A binder for this site on the group 1 truncated hemoglobin from Roseibium had to cover exposed hydrophobic side chains while also satisfying the many carboxylates around them, all on a mostly helical surface. The binder here was a nanobody, and a script chose its mutations, applying each step to the running best. All structures and outcomes were computed predictions, and none came from an assay.

Target sequence: MTGSKQTLYEKYGGFPGVRQVVTEFYERALDNDVVGHFFEDVNMARLIDHQTKMIAGLLGGPVEVSDARLAMAHAHLEVGHHHFDEIALILNETLTDAGFEKQDRVKAIAAVEARRSVIVRRSKAA

Starting nanobody: QWQLVESGGGLVQAGGSLRLSCTASGFTFSSYGMGWYRQTAGNEREWVAFISKRGKTIYADSVKGRFTISRDNAKNTVYLQMNSLKPEDTAVYYCAAKVYPPGSGGGRAYDYWGQGTPVTVSS

Structure prediction before any mutation:
Amino acid sequence: MTGSKQTLYEKYGGFPGVRQVVTEFYERALDNDVVGHFFEDVNMARLIDHQTKMIAGLLGGPVEVSDARLAMAHAHLEVGHHHFDEIALILNETLTDAGFEKQDRVKAIAAVEARRSVIVRRSKAA
Amino acid sequence: QWQLVESGGGLVQAGGSLRLSCTASGFTFSSYGMGWYRQTAGNEREWVAFISKRGKTIYADSVKGRFTISRDNAKNTVYLQMNSLKPEDTAVYYCAAKVYPPGSGGGRAYDYWGQGTPVTVSS
Repeated sequence: MTGSKQTLYEKYGGFPGVRQVVTEFYERALDNDVVGHFFEDVNMARLIDHQTKMIAGLLGGPVEVSDARLAMAHAHLEVGHHHFDEIALILNETLTDAGFEKQDRVKAIAAVEARRSVIVRRSKAA
Repeated sequence: QWQLVESGGGLVQAGGSLRLSCTASGFTFSSYGMGWYRQTAGNEREWVAFISKRGKTIYADSVKGRFTISRDNAKNTVYLQMNSLKPEDTAVYYCAAKVYPPGSGGGRAYDYWGQGTPVTVSS
């Protein structure tokens, strides 16, 4: 009946919905043995605010997503591919529990995967 | 059997303080993050605060600066210190343990909740 071109951002509750997802993501991430250590010296309130804006933008919300800002935010973290893989898994679990439909989770994860090369530190070539 | 038992709720005047406790049994408390939620009649539960197994804390915007979550692993207890209470903080408060079994696919397998402890803040 309705063929609306609703963004994922709008479909899942705008900023409040995205903030809840991001908060639930960090509840999982902070306890995760692979990536939890990245957050020891992090102001979590600021991080959640920034990540809510970024995820909102990736889901079609009214926020520009800047690869340069992503690169600068992660420049000191030494994130490897296996860390990124764990983050993507946690996000998919969070989205599932938040009631995202499978096709919407696939889209959200693909948007995050598109930023892998910006976030992951490159191995030094021999 | 995982059990969570909240205590410390009650009636308090606006501007006052309460300290909630939640004692856990039946699992390795230090291995899991713990959260506080609250609920008013006819509404869904609202997340309030979370403390990770490593002691990192995050708070809902509505309680930042007024509430403090902490844990004592030796006593298997998580606390919520509530200061500068307002009538809108009136709710039943629940603690929860978040559990994600390995390899379960994209869903949480278990959440454990206490029975709740009521808090009433009078104006």

Numbering ran sequentially along each chain, with no antibody scheme. In the starting model, the nanobody's CDR2 covered target Leu30, Met44 and Ile48 and reached the acidic Asp31 and Asp33. From CDR3, Lys98 paired with target Glu27 and Tyr100 lay against target Arg28. The framework contributed Trp47, against target Thr23 and Glu27, and Asp61, paired with target Arg19.

Step 1 changed Ser52 to Lys in CDR2, where the serine had rested against target Leu30. The variant ranked far worse than the starting design. It could not be placed reliably on the target, so there were no new contacts to interpret, but a long side chain plausibly lacked room where the loop lay so close to the helix.

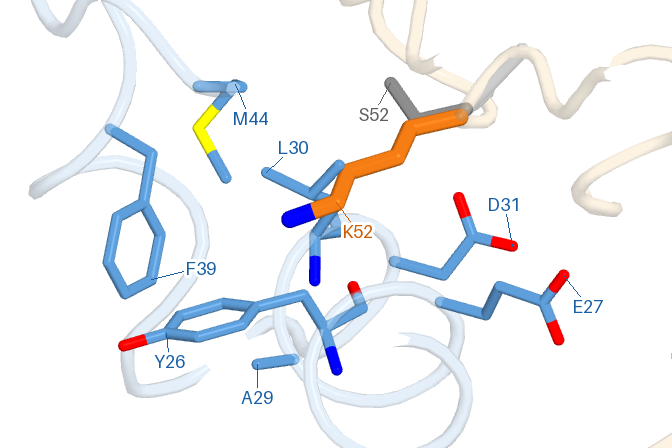
Ser52 to Lys, laid onto the earlier pose near target Glu27, Leu30 and Asp31, with the old side chain gray, the new one orange and target residues blue. The close-ups each come from a single predicted structure, whose polar contacts are dashed; only those that persist from model to model count as bonds in the text.

Step 2 took Arg54 to Asp. This CDR2 arginine had formed a salt bridge with target Asp33, hydrogen bonded to the backbone of Leu30 and touched Gly36. The mutation was predicted to impair binding severely, and no dependable complex emerged. Reversing the charge probably turned an attraction to the target's acidic loop into a repulsion.

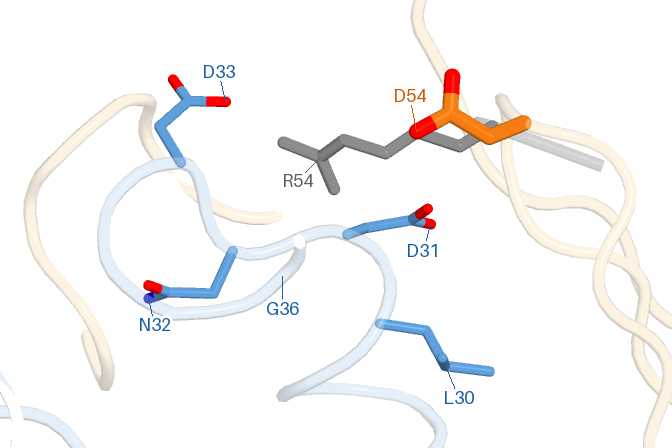
Arg54 to Asp, with target Leu30, Asp33 and Gly36.

In step 3, Gly106 to Gln added a side chain at a CDR3 position that had only grazed target Glu93. The modelled interaction was essentially unchanged, and the starting design remained the running best. The glutamine just brushed target Thr96, apparently too peripheral a contact to matter.

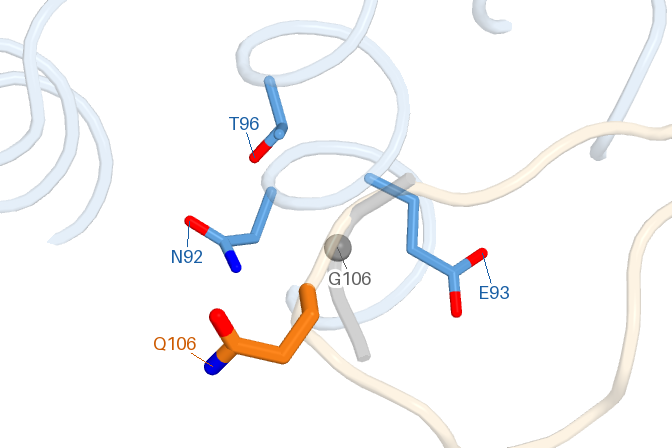
Gly106 to Gln, with target Asn92, Glu93 and Thr96.

Step 4 returned to the serine beside target Leu30, with Ser52 to Glu. This was expected to reduce affinity greatly, and it left the binding mode uncertain. Since opposite charges had now fared alike, size looked a better explanation than charge.

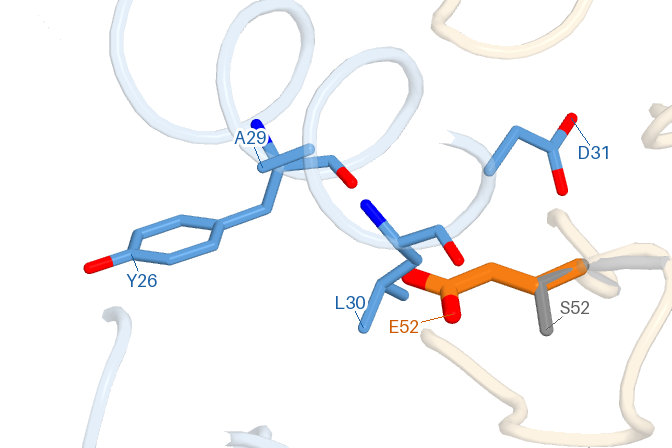
Ser52 to Glu, overlaid on the earlier pose beside target Tyr26, Leu30 and Asp31.

Step 5 was Lys53 to Ser in CDR2. The lysine had lain against target Asp31, made hydrogen bonds with it involving both backbones, and formed a salt bridge with Asp33. The variant ranked far lower and had no trustworthy placement. Serine could in principle keep backbone hydrogen bonds, so the likelier losses were the lysine's reach and positive charge.

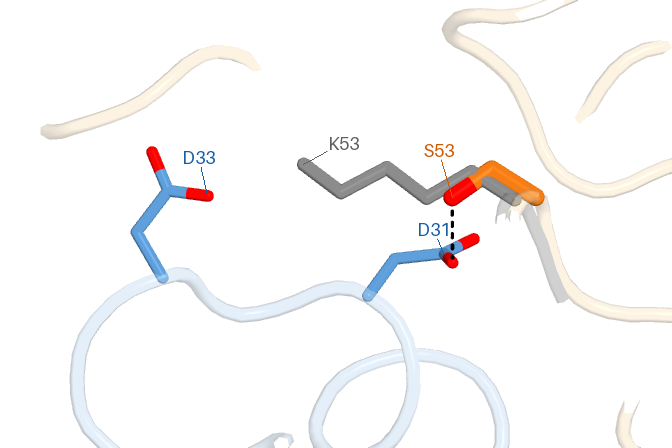
Lys53 to Ser, with target Asp31 and Asp33.

Step 6 combined Ser52 to Thr, Lys53 to Arg and Arg108 to Tyr. Ser52 had touched target Leu30, Lys53 had engaged Asp31 and Asp33, and Arg108 in CDR3 had paired with target Asp97 while sitting near the like charge of target Arg28. The modelled interaction became much weaker, with no well-defined complex. Keeping a positive charge at position 53 was not enough to preserve it, though no single mutation could be blamed.

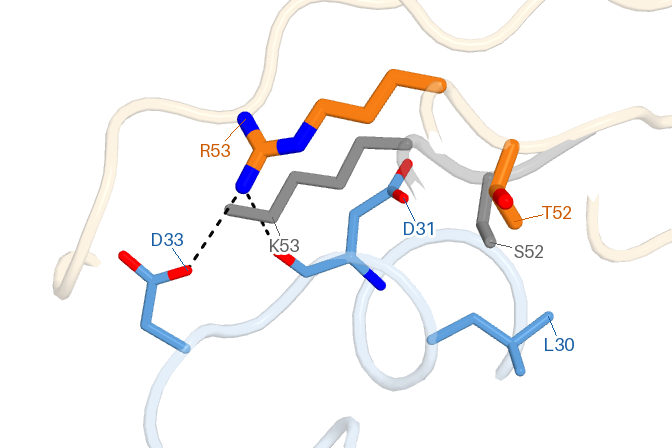
Lys53 to Arg and Ser52 to Thr, with target Leu30, Asp31 and Asp33.

Step 7 changed only Arg108 to Lys, shortening the residue near target Asp97 and Arg28. It ranked about level with the running best and was not kept. The lysine made no persistent contact with the target. Either the salt bridge had been worth little, or its loss was offset by relief from the nearby positive charge.

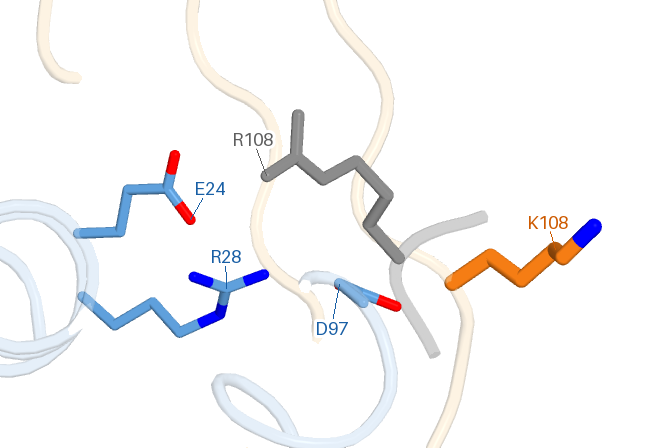
Arg108 to Lys, with target Glu24, Arg28 and Asp97.

Step 8, Ser52 to Leu, replaced the serine against target Leu30 with a hydrophobic residue. Predicted binding fell sharply, and the nanobody found no convincing position. Leucines often pack well together, so the result again suggested a shortage of space, whatever the polarity.

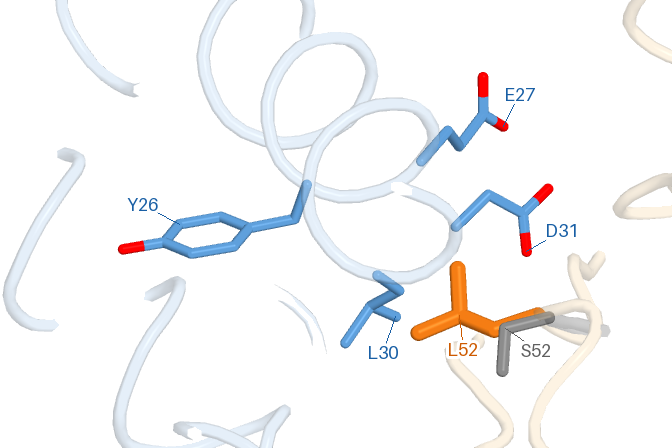
Ser52 to Leu, superimposed on the earlier pose near target Tyr26, Glu27 and Leu30.

Step 9 brought together Lys56 to Ile in CDR2 with Tyr100 to Trp and Ser104 to Gly in CDR3. Lys56 had touched target Leu30 and Met44 and hydrogen bonded to the backbone of Val42, Tyr100 had leaned on target Arg28, and Ser104 had no regular partner. The set was predicted to improve binding and became the running best.

Ile56 contacted target Leu30, Phe39, Glu40 and Met44, Trp100 spread across target Glu27 and Arg28, and Gly104 stayed free. The binder's Arg54 gained a salt bridge with target Glu40 and lost its hydrogen bond to the Leu30 backbone. A branched hydrocarbon on the hydrophobic patch and a broader ring on the helix were both plausible benefits, but their shares could not be separated.

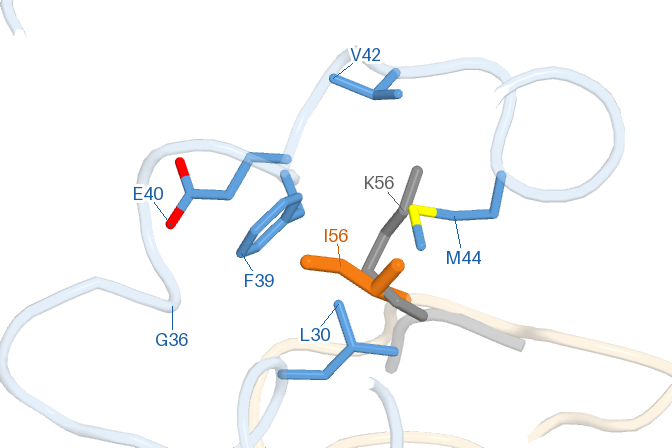
Lys56 to Ile, with target Leu30, Phe39, Glu40, Val42 and Met44.

Step 10 changed Gly103 to Arg at a CDR3 position with no lasting target contact. The modelled interaction got stronger, and the mutation was carried forward. Arg103 formed salt bridges with target Glu86 and Glu93 and lay along Leu89. Elsewhere, Trp100 gained a hydrogen bond to target Asp31, and Arg108 settled against target Asp97, bonding to its backbone. Arginine probably suited this helix because its aliphatic stem could cover the leucine while its charged tip reached the carboxylates.

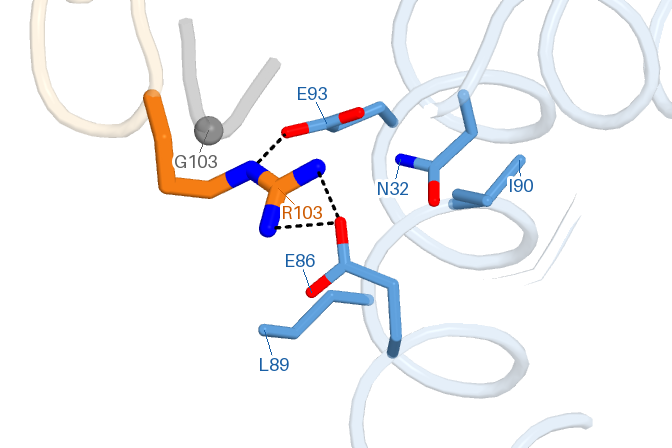
Gly103 to Arg, with target Glu86, Leu89 and Glu93.

In step 11, Asp111 to Asn neutralized another CDR3 residue that lacked a consistent target partner. The variant ranked higher and became the running best. Asn111 also stayed off the target, and the only gain was that Trp100 now rested against target Asp31. Direct contacts at position 111 did not explain the result, although removing a negative charge may have eased the approach to an acidic surface or shifted the loop.

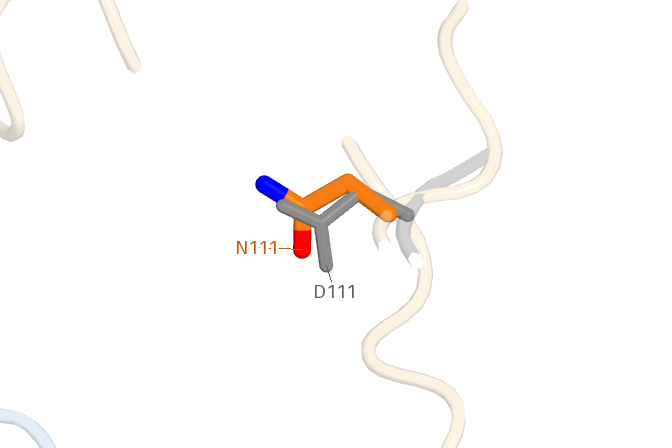
Asp111 to Asn, with no target residue near enough to be drawn.

Step 12 made Ser52 to Thr on its own, adding a methyl group next to target Leu30. It was expected to reduce affinity greatly. Thr52 touched target Leu30 and Asp31, but the binder's Phe50 lost contact with Leu30, Ile56 came away from target Phe39, and Trp100 lost its hydrogen bond to Asp31. Even this small addition seemed to lever its neighbors off the target, consistent with the larger replacements.

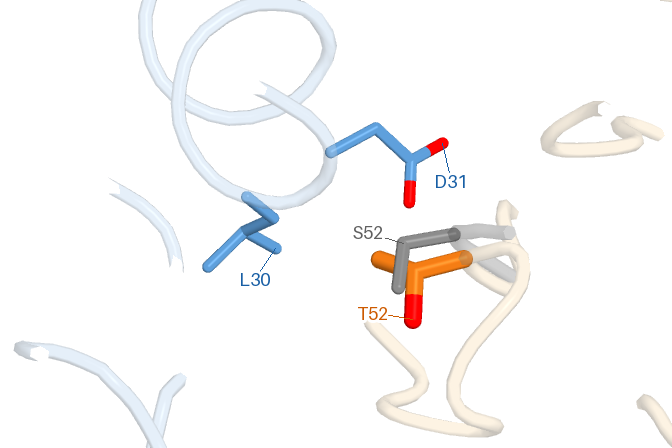
Ser52 to Thr, with target Leu30 and Asp31.

Step 13 combined Tyr32 to Thr in CDR1 with Ser52 to Arg and Ile58 to Val in CDR2. Tyr32 had skimmed target Asp31, Ser52 had met Leu30, and Ile58 had covered Met44 and Ile48. The variant ranked far worse, and its position on the target was unresolved. Arg52 was the natural suspect given the earlier steps, but the other mutations could have contributed.

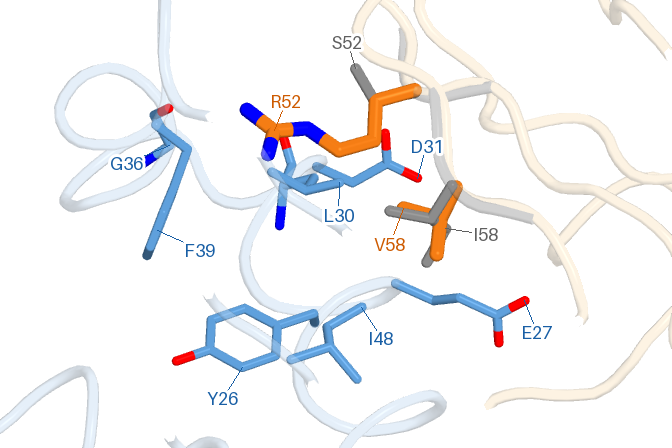
Ser52 to Arg and Ile58 to Val, laid onto the earlier pose near target Leu30, Asp31, Phe39 and Ile48.

Step 14 changed Pro101 to Tyr in CDR3, where the proline had made only glancing contact with target Arg28. This was predicted to impair binding. Tyr101 found no stable partner, and the adjacent Trp100 lost both its packing and its hydrogen bond with target Asp31. Framework Lys64 no longer sat near the like charge of target Arg19, but that did not compensate. The proline had probably held the loop in a shape that positioned Trp100.

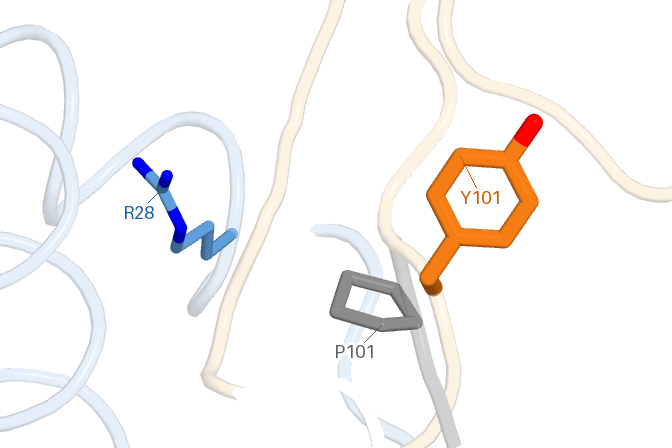
Pro101 to Tyr, with target Arg28.

Step 15, Ile56 to Trp, enlarged the residue lying against target Leu30, Phe39, Glu40 and Met44. The modelled interaction got weaker. The tryptophan kept Leu30 and Glu40 but exchanged Phe39 and Met44 for target Gly36 and His37. Binder Ile58 picked up target Tyr26 and Glu27, and Lys64 again left target Arg19. The ring seemed too large for the hydrophobic spot that isoleucine had occupied.

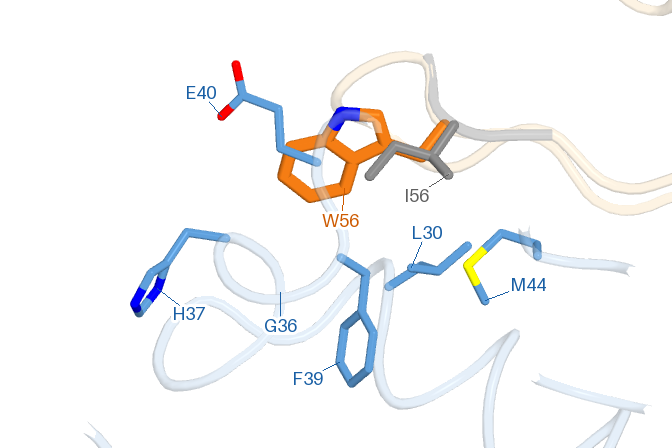
Ile56 to Trp, with target Leu30, Gly36, His37, Phe39, Glu40 and Met44.

Step 16 made Phe50 to Asp, Ile56 to Gly and Thr57 to Phe, all in CDR2. Phe50 had covered target Glu27 and Leu30, Ile56 had occupied the neighboring hydrophobic patch, and Thr57 had lightly touched target Met44. The variant ranked far lower and gave no reliable complex. Stripping away hydrophobic cover and placing a carboxylate near Glu27 were likely causes, though none of the mutations was isolated.

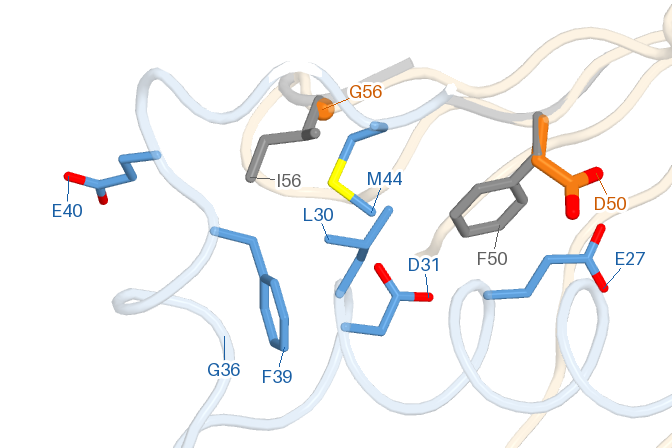
Ile56 to Gly and Phe50 to Asp, overlaid on the earlier pose near target Glu27, Leu30, Phe39 and Met44.

The best design overall was the one from step 11, carrying Lys56 to Ile, Tyr100 to Trp, Gly103 to Arg, Ser104 to Gly and Asp111 to Asn. It ranked far better than the start, and its interface was predicted with confidence.

Final nanobody: QWQLVESGGGLVQAGGSLRLSCTASGFTFSSYGMGWYRQTAGNEREWVAFISKRGITIYADSVKGRFTISRDNAKNTVYLQMNSLKPEDTAVYYCAAKVWPPRGGGGRAYNYWGQGTPVTVSS

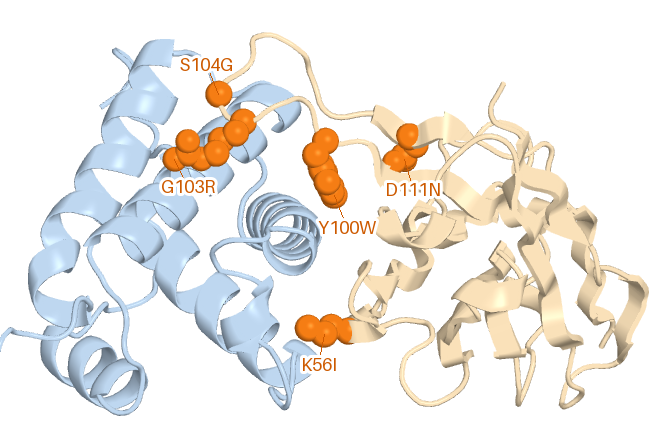
The whole final complex, with the target pale blue, the binder pale orange and side chains that differ from the start as orange spheres.

The predictions favored a close-fitting CDR2 over the target's Leu30, Phe39, Met44 and Ile48, with aromatic Phe50, medium-sized aliphatic side chains at 56 and 58, and a small serine at 52. Around that patch they favored long, positive side chains facing target carboxylates: Lys53 at Asp33, Lys98 at Glu27 and Arg103 at Glu86. A broad ring at 100 covered target Glu27, Arg28 and Asp31, apparently supported by Pro101, and neutral Asn was preferred to Asp at 111. Positions 106 and 108 tolerated the single mutations tried without gaining from them.

The predictions disfavored every larger residue tried at 52, even threonine, along with serine at 53, tryptophan at 56 and tyrosine in place of Pro101. They also disfavored an acidic residue at 54, although Arg54 itself was not among the final contacts. The modelled gains came with the tight center left intact and with hydrophobic cover and a more positive charge built around it.